Mutating a minibinder against a Cytophaga ABC transporter ATPase

A tryptophan on a beta strand, with a tyrosine close by, marks one end of the site on this target, an ABC transporter ATPase from Cytophaga (possibly a single domain of it). The site continues across methionine-bearing loops to a helical patch of aromatic, aliphatic and basic residues near the C terminus. All structures and binding outcomes here come from computation, and none has been measured.

Target sequence: MLVPFEQLSDQSKVWIYATQAPFTRDQIDCITHELKAFTANWQAHGADLKASFEIKYNHFIVIGVDEEHHAPSGCSIDKSVQVIKNIESKLNIDLMNRMVVYVLEGDSVQIIKSKDIPAAIERGSLHTDSQVFDNTITGMVKYRTHWISSAQSTWLNRYFTLV

Starting binder, 69 residues: QRERLIREYTSYRAKMARLRADYAQLAARYNRARDRHEKRQIEFQMEDVAFLAEFIREKFRQFLREAAQ

The predicted pose of the binder on its target:
Amino acid sequence: MLVPFEQLSDQSKVWIYATQAPFTRDQIDCITHELKAFTANWQAHGADLKASFEIKYNHFIVIGVDEEHHAPSGCSIDKSVQVIKNIESKLNIDLMNRMVVYVLEGDSVQIIKSKDIPAAIERGSLHTDSQVFDNTITGMVKYRTHWISSAQSTWLNRYFTLV
Amino acid sequence: QRERLIREYTSYRAKMARLRADYAQLAARYNRARDRHEKRQIEFQMEDVAFLAEFIREKFRQFLREAAQ
Repeated sequence: MLVPFEQLSDQSKVWIYATQAPFTRDQIDCITHELKAFTANWQAHGADLKASFEIKYNHFIVIGVDEEHHAPSGCSIDKSVQVIKNIESKLNIDLMNRMVVYVLEGDSVQIIKSKDIPAAIERGSLHTDSQVFDNTITGMVKYRTHWISSAQSTWLNRYFTLV
Repeated sequence: QRERLIREYTSYRAKMARLRADYAQLAARYNRARDRHEKRQIEFQMEDVAFLAEFIREKFRQFLREAAQ
């Protein structure tokens, strides 16, 4: 059961997928079509899941399910991963590489590969106050309040304390 | 030179102990996780801790190589 994303409760789970190259308009149209079909028919144990998605900054796909309505099963969650894999195959894009940092600079998204984090810190292009996308978030409250956060308040914190 | 070596080794050991504790906490969360998406998110964090541990280990090895010259 597809609803407007803003109607998902604070008890919702979210999953964030990201691409290094920004989505084209044709890619956004394809992703939107595929995710509308998936979320409209998404079920667990024969019950409709209250779900939504959004595409943000031409780099991110966010899928949400409202656990206050019906909790997803492991099998139903696996189907959501499969729809992302089908999109990757159809568009020949990588949405599951998690070893990438996304930095918001003005209105644009810059990327830093994880292997380059220490060097980026050393030259000052990544610093404690850099605004980054924390794609490890799995809950709606944190998504609405902390998805874009200072680098030091995210999983990157240990780089600033140990490097 | 001796003083610096002791400081660097002590710092290295403290960093590795902290990362080992972080990894253990993540492993415990992984075992408690309800579904594969939660497990995948925790796996990413475990991989990140492992990468940083290897980076710090290699930096210390380089320090030792330079100190031996």

The binder has two helices joined by a loop, and helix 2 supplies most of the contacts. Each candidate is made from, and compared with, the best design so far, called the template.

The first candidate carries R36->W and H37->N, at the start of helix 2. Modeling suggests that the binder retains its affinity. W36 gives up the arginine's salt bridge to target D78 and rests on V81 and M96. N37 keeps touching target W15 but moves its hydrogen bond to Y17 and leaves I77 and V81. The exchanges may offset each other, and the template is unchanged.

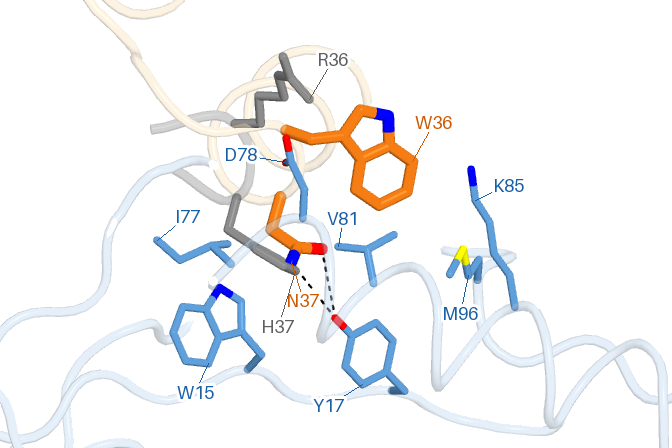
R36->W and H37->N near target W15, Y17, D78 and V81, with old side chains gray, new ones orange and target residues blue. Throughout, dashed lines are the polar contacts of just the one model drawn; the description keeps to bonds found in a majority of the models.

With H37->Y alone, the binder is predicted to bind better. Where histidine touched target W15, I77 and V81, tyrosine lies against W15, Y17 and R98 and hydrogen bonds to R98 and the I16 backbone. A longer ring with a polar tip appears to suit this strand, which offers both aromatic side chains and an available backbone. This candidate becomes the template.

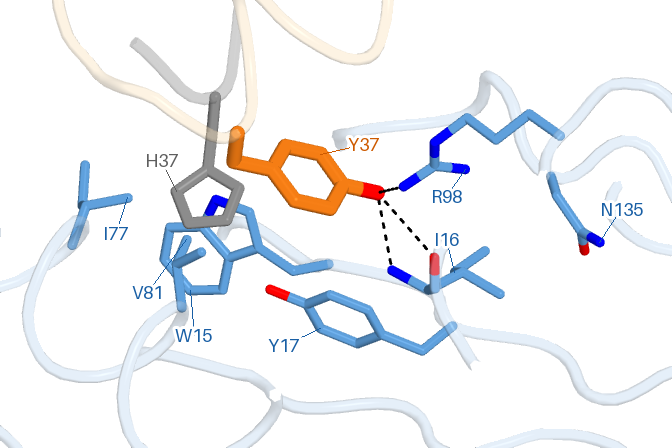
H37->Y with target W15, I16, Y17 and R98.

The computed effect of F44->D and F55->P, both in helix 2, is a large reduction in binding. In the template, F44 covers the target loop from M96 to M99, and F55 touches P118 and V163. The candidate cannot be placed reliably on the target, so its contacts are unknown. A charge replacing a packed ring and a proline interrupting the helix could each be responsible.

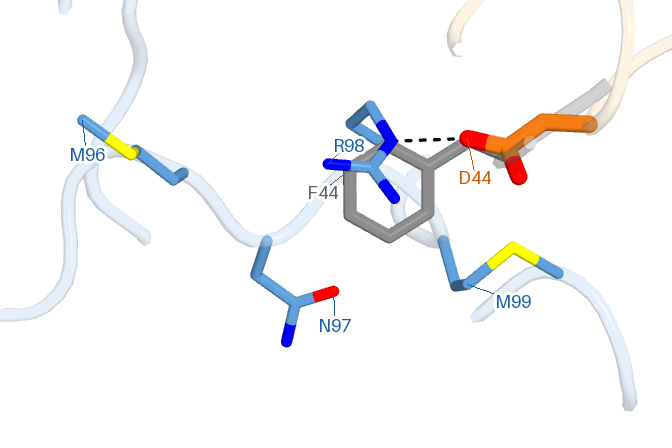
F44->D with target M96, N97, R98 and M99.

Upon F44->Y and D48->P, in the middle of helix 2, the modeled binder loses affinity. Y44 finds target V100, T136 and W155 and hydrogen bonds to the V100 backbone. P48 still touches W155 and Y159, but lacks the aspartate's salt bridge to R158 and hydrogen bond to Y159. Binder D22 also loses its pairing with R158. The missing acid and a strained helix are plausible causes, though neither mutation is isolated.

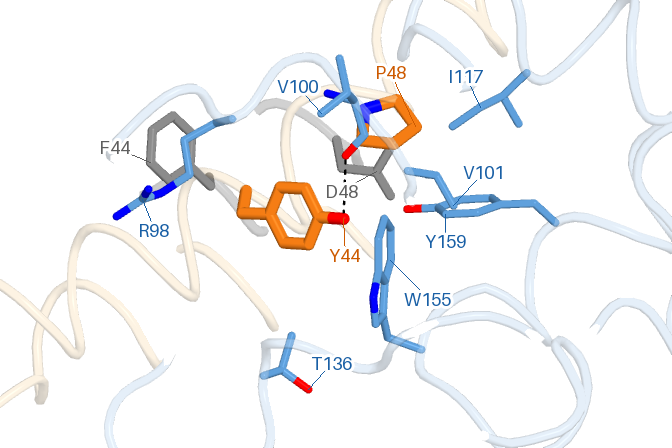
F44->Y and D48->P with target R98, V100, W155 and Y159.

With F55->W in place, the binder is expected to bind about the same. Tryptophan meets target P118 and V163 just as phenylalanine does. Elsewhere, binder K59 gains a salt bridge to target E122, while Y37 and Q41 lose hydrogen bonds. The position seems to have room for a larger ring without rewarding it, and F55 stays.

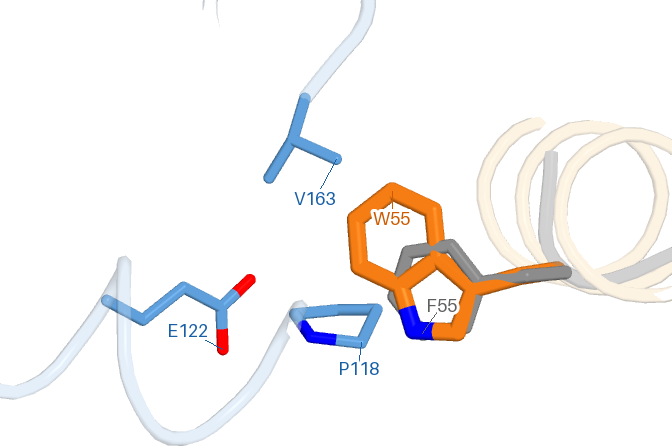
F55->W with target P118, E122 and V163.

The predicted effect of E47->P and L52->A, both in helix 2, is a large reduction. The partners hardly change: position 47 still touches target M99, and position 52 still touches R158 and Y159. In helix 1, however, R18 and L19 come away from target L162. Proline may distort the helix, and alanine offers much less surface than leucine, so a similar set of neighbors can hide a poorer fit.

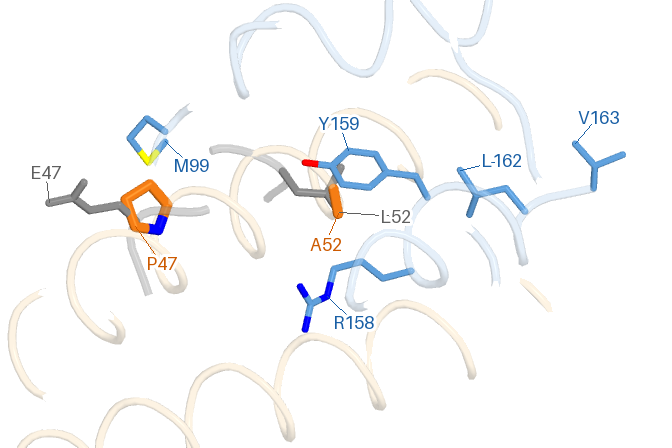
E47->P and L52->A with target M99, R158, Y159 and L162.

Modeling suggests that, upon Y37->Q and F44->Y in helix 2, affinity is retained. Q37 keeps target W15 and Y17 and adds V81, without the tyrosine's hydrogen bonds. Y44 touches only R98 of the loop that F44 covers. Binder E38 gains a salt bridge to target K13, which may compensate. Reaching W15 and Y17 may matter more than having a ring at 37. The template keeps Y37 and F44.

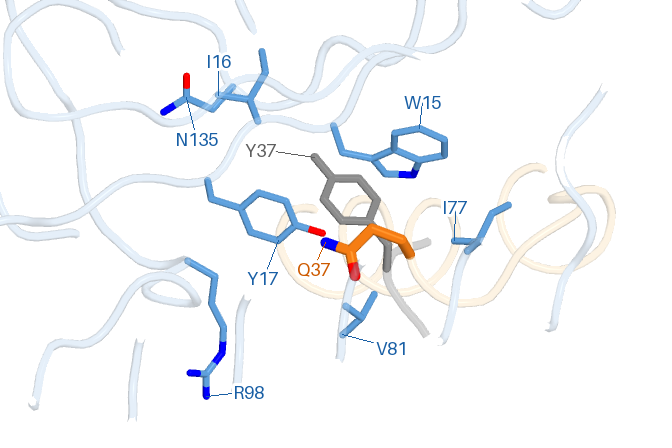
Y37->Q with target W15, Y17, V81 and R98.

With R40->E and F51->Y in helix 2, the binder plausibly binds the same, by prediction. E40 exchanges contact with target M96 for a salt bridge to R98. Y51 keeps K115, P118 and Y159 and adds a hydrogen bond to the K115 backbone. Meanwhile binder Y37 loses its hold on R98, so the new bonds may only replace old ones. Neither mutation is kept.

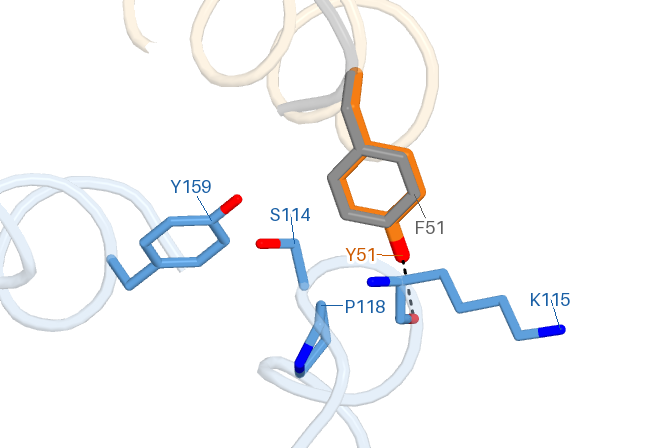
F51->Y with target S114, K115, P118 and Y159.

The computed effect of R34->D, in the connecting loop, is neutral. Both arginine and aspartate only graze target G74. A charge reversal with so little consequence suggests that this position lies outside the working interface, and R34 stays.

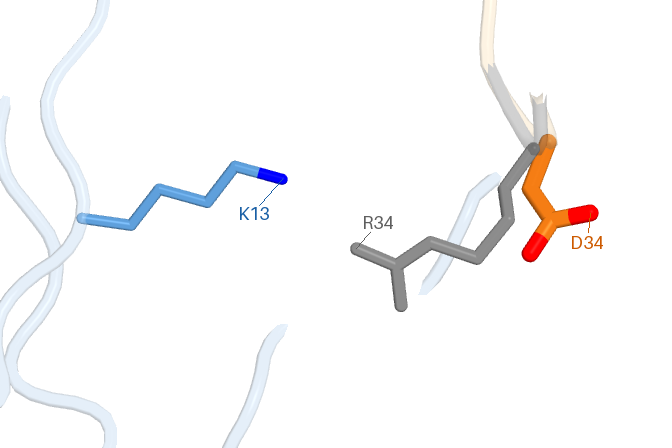
R34->D with target K13.

Upon D48->K and F51->H in helix 2, the binder is modeled to lose affinity. K48 touches target M99 and W155 but forfeits the bonds to R158 and Y159, and brings a positive charge to an already basic surface. H51 slides from P118 and Y159 toward M99 and S114. Either could contribute, although the result agrees with the earlier loss when D48 was replaced.

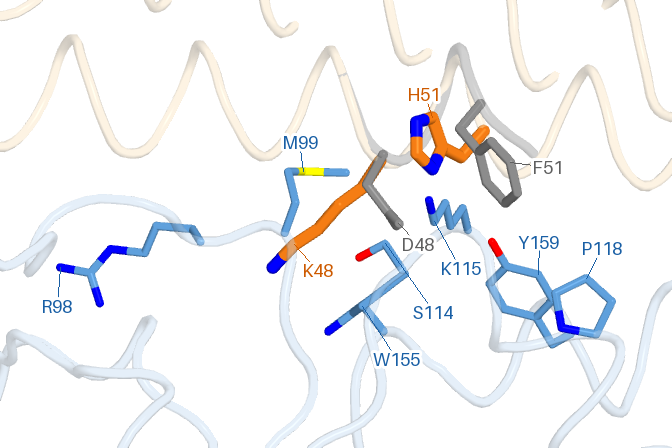
D48->K and F51->H with target M99, K115, P118, W155 and Y159.

With Q41->I and F55->Y in helix 2, the binder is expected to bind better. I41 drops the glutamine's hydrogen bonds to target R98 and the backbone of N135 and T136, keeping only packing on T136, which binder F44 now also reaches. Y55 has the same partners as before, P118 and V163. Burying a nonpolar side chain may cost less than burying an amide, but the contacts do not settle which mutation helps. Both enter the template.

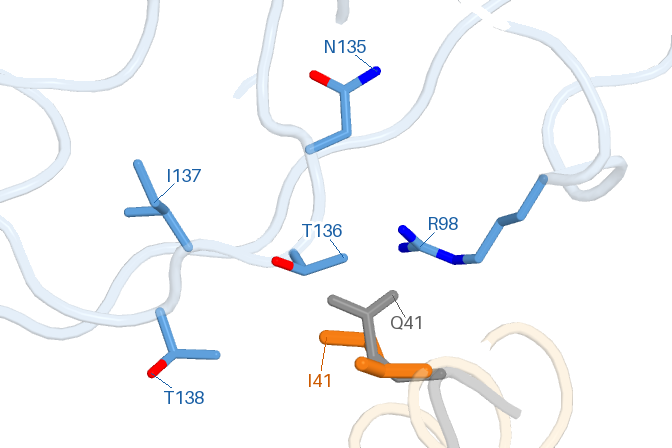
Q41->I with target R98, N135 and T136.

The predicted effect of R34->S in the loop and F51->L in helix 2 is neutral. S34 has no lasting contact with the target, where arginine had only glancing ones. L51 leaves target P118 and Y159 and settles against M99, S114 and K115. An aliphatic side chain is apparently acceptable here, but the template does not change.

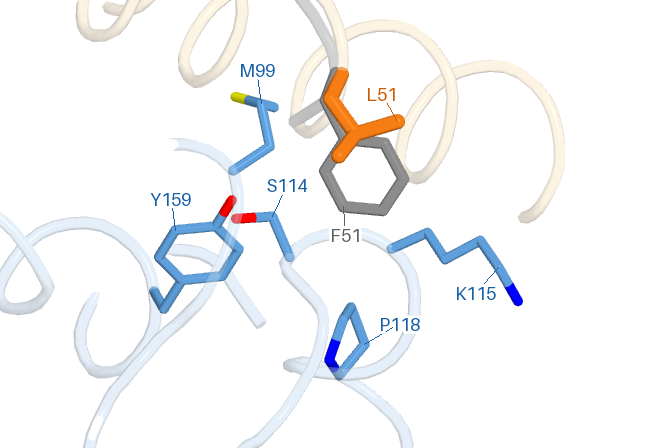
F51->L with target M99, S114, K115, P118 and Y159.

Modeling suggests that, upon K15->Q in helix 1 and I56->F in helix 2, affinity falls. K15 lies against target L162 and hydrogen bonds to its backbone, whereas Q15 moves both interactions to V163. F56 engages L162 more fully than isoleucine, but binder Y55 loses V163. The new side chains may disturb the fit around the target's C terminus, with neither singled out.

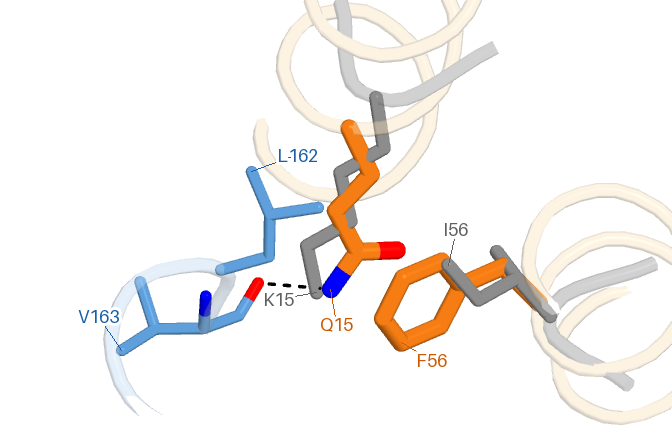
K15->Q and I56->F with target L162 and V163.

With R18->L in helix 1 and F44->Y in helix 2, the binder is predicted to bind worse. L18 only brushes target L162, which the longer arginine rests against. Y44 hydrogen bonds to the M96 backbone and stays along that loop, but leaves T136 and W155. Since Y44 also appeared in a neutral candidate, it cannot simply be blamed, and the weaker contact with L162 may contribute.

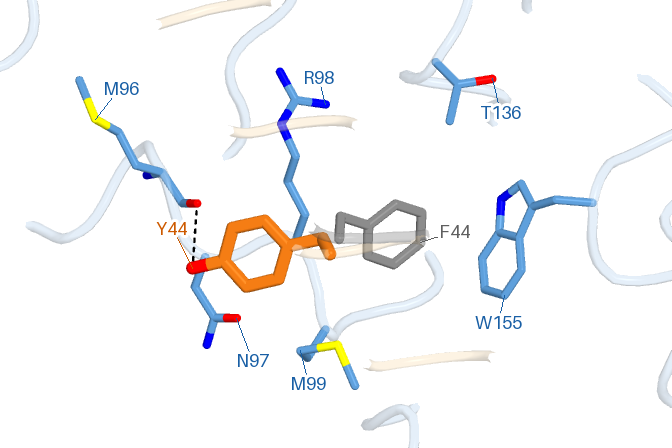
F44->Y with target M96, R98, M99, T136 and W155.

The computed effect of D35->T in the loop and F51->E in helix 2 is a reduction. T35 keeps target I77 and removes a like-charge approach to D78, though neighboring R36 loses its backbone hydrogen bond to D78. E51 makes only faint contact with M99, S114 and K115, abandoning P118 and Y159. Despite the nearby lysine, this patch seems to prefer nonpolar surface to an acid.

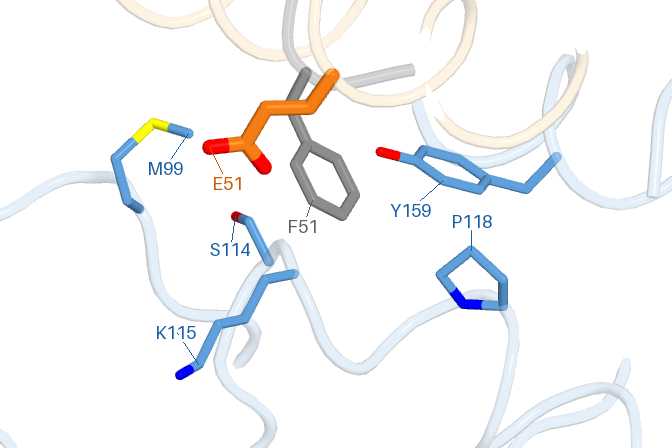
F51->E with target M99, K115, P118 and Y159.

Upon K15->V in helix 1 and F51->Y in helix 2, the modeled binder loses a great deal of affinity. It also sits differently on the target: V15 lands on D78 instead of L162, and Y51 just reaches T138. Binder L19 and Y55 lose L162 and V163. Y51 was tolerated in an earlier pairing, so suspicion falls on valine, which has no side-chain donor for the L162 backbone and is a poor helix former.

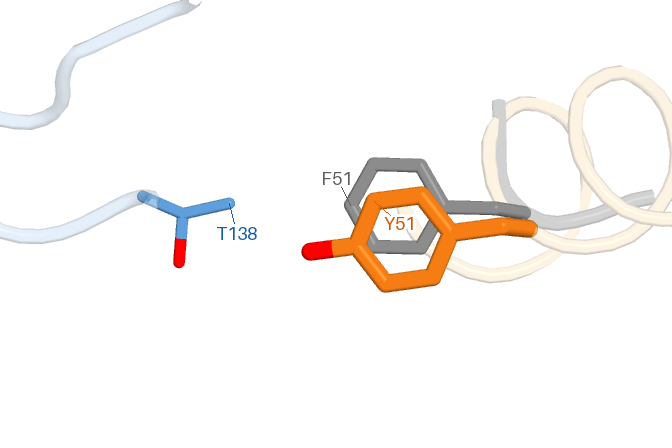
F51->Y with target T138, the old binder superposed on the new pose.

With L26->Y in helix 1 and R40->Q in helix 2, the binder is expected to bind better. L26 has no consistent contact, whereas Y26 reaches target R158 with a hydrogen bond. Q40 gives up the arginine's hydrogen bond and packing at M96 and sits lightly near Y17, V81, M96 and R98, but it also removes a positive charge close to K85. The new bond, the relieved repulsion or both may account for the gain. Both mutations are carried forward.

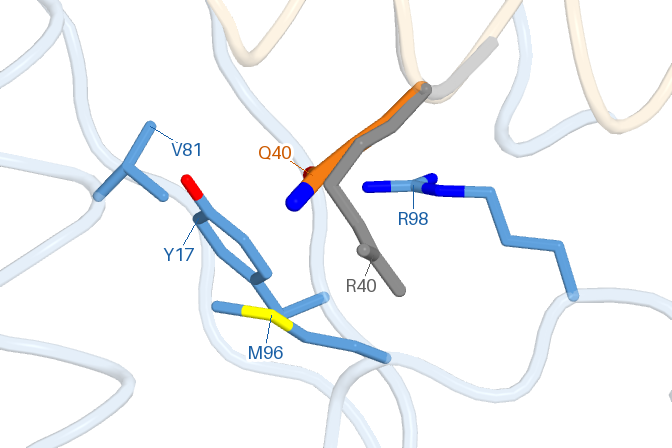
R40->Q with target Y17, V81, M96 and R98.

This candidate is the best design overall. It carries L26->Y, H37->Y, R40->Q, Q41->I and F55->Y, has a confidently modeled interface, and is predicted to bind far better than the start.

Final binder: QRERLIREYTSYRAKMARLRADYAQYAARYNRARDRYEKQIIEFQMEDVAFLAEYIREKFRQFLREAAQ

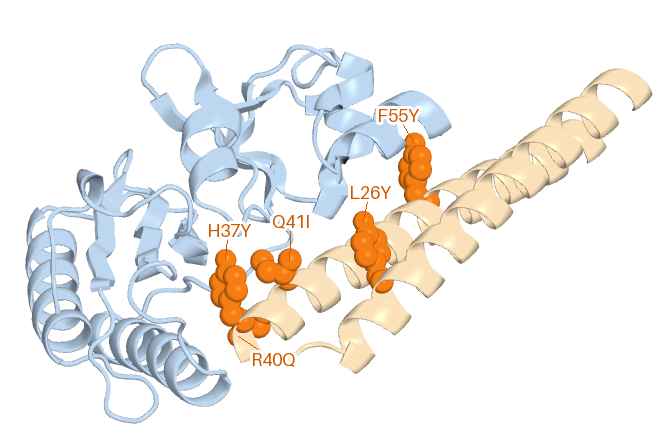
The final complex, with the target pale blue, the binder pale orange and side chains that differ from the start as orange spheres.

The predictions favor an intact helix 2 that presents mostly nonpolar side chains along the site. Position 37 should reach target W15 and Y17, and tyrosine there is the only gain traced to a single mutation. Isoleucine at 41 and phenylalanine at 44 cover R98 and T136, with F44 extending to M99 and W155. Position 51 suits phenylalanine or leucine beside K115, L52 lies on R158 and Y159, and position 55 accepts any of the large aromatics tried against P118 and V163.

The favored polar contacts center on target R158, met by binder D22, Y26 and D48, with D48 also bonding to Y159. In helix 1, K15, R18 and L19 hold target L162, and the long side chains at 15 and 18 are best kept. Glutamine serves at 40, and position 34 appears free to vary. Judging mostly from paired mutations, the changes to avoid are prolines in helix 2, acids at 44 or 51, a positive charge at 48, and small replacements at 15 or 52.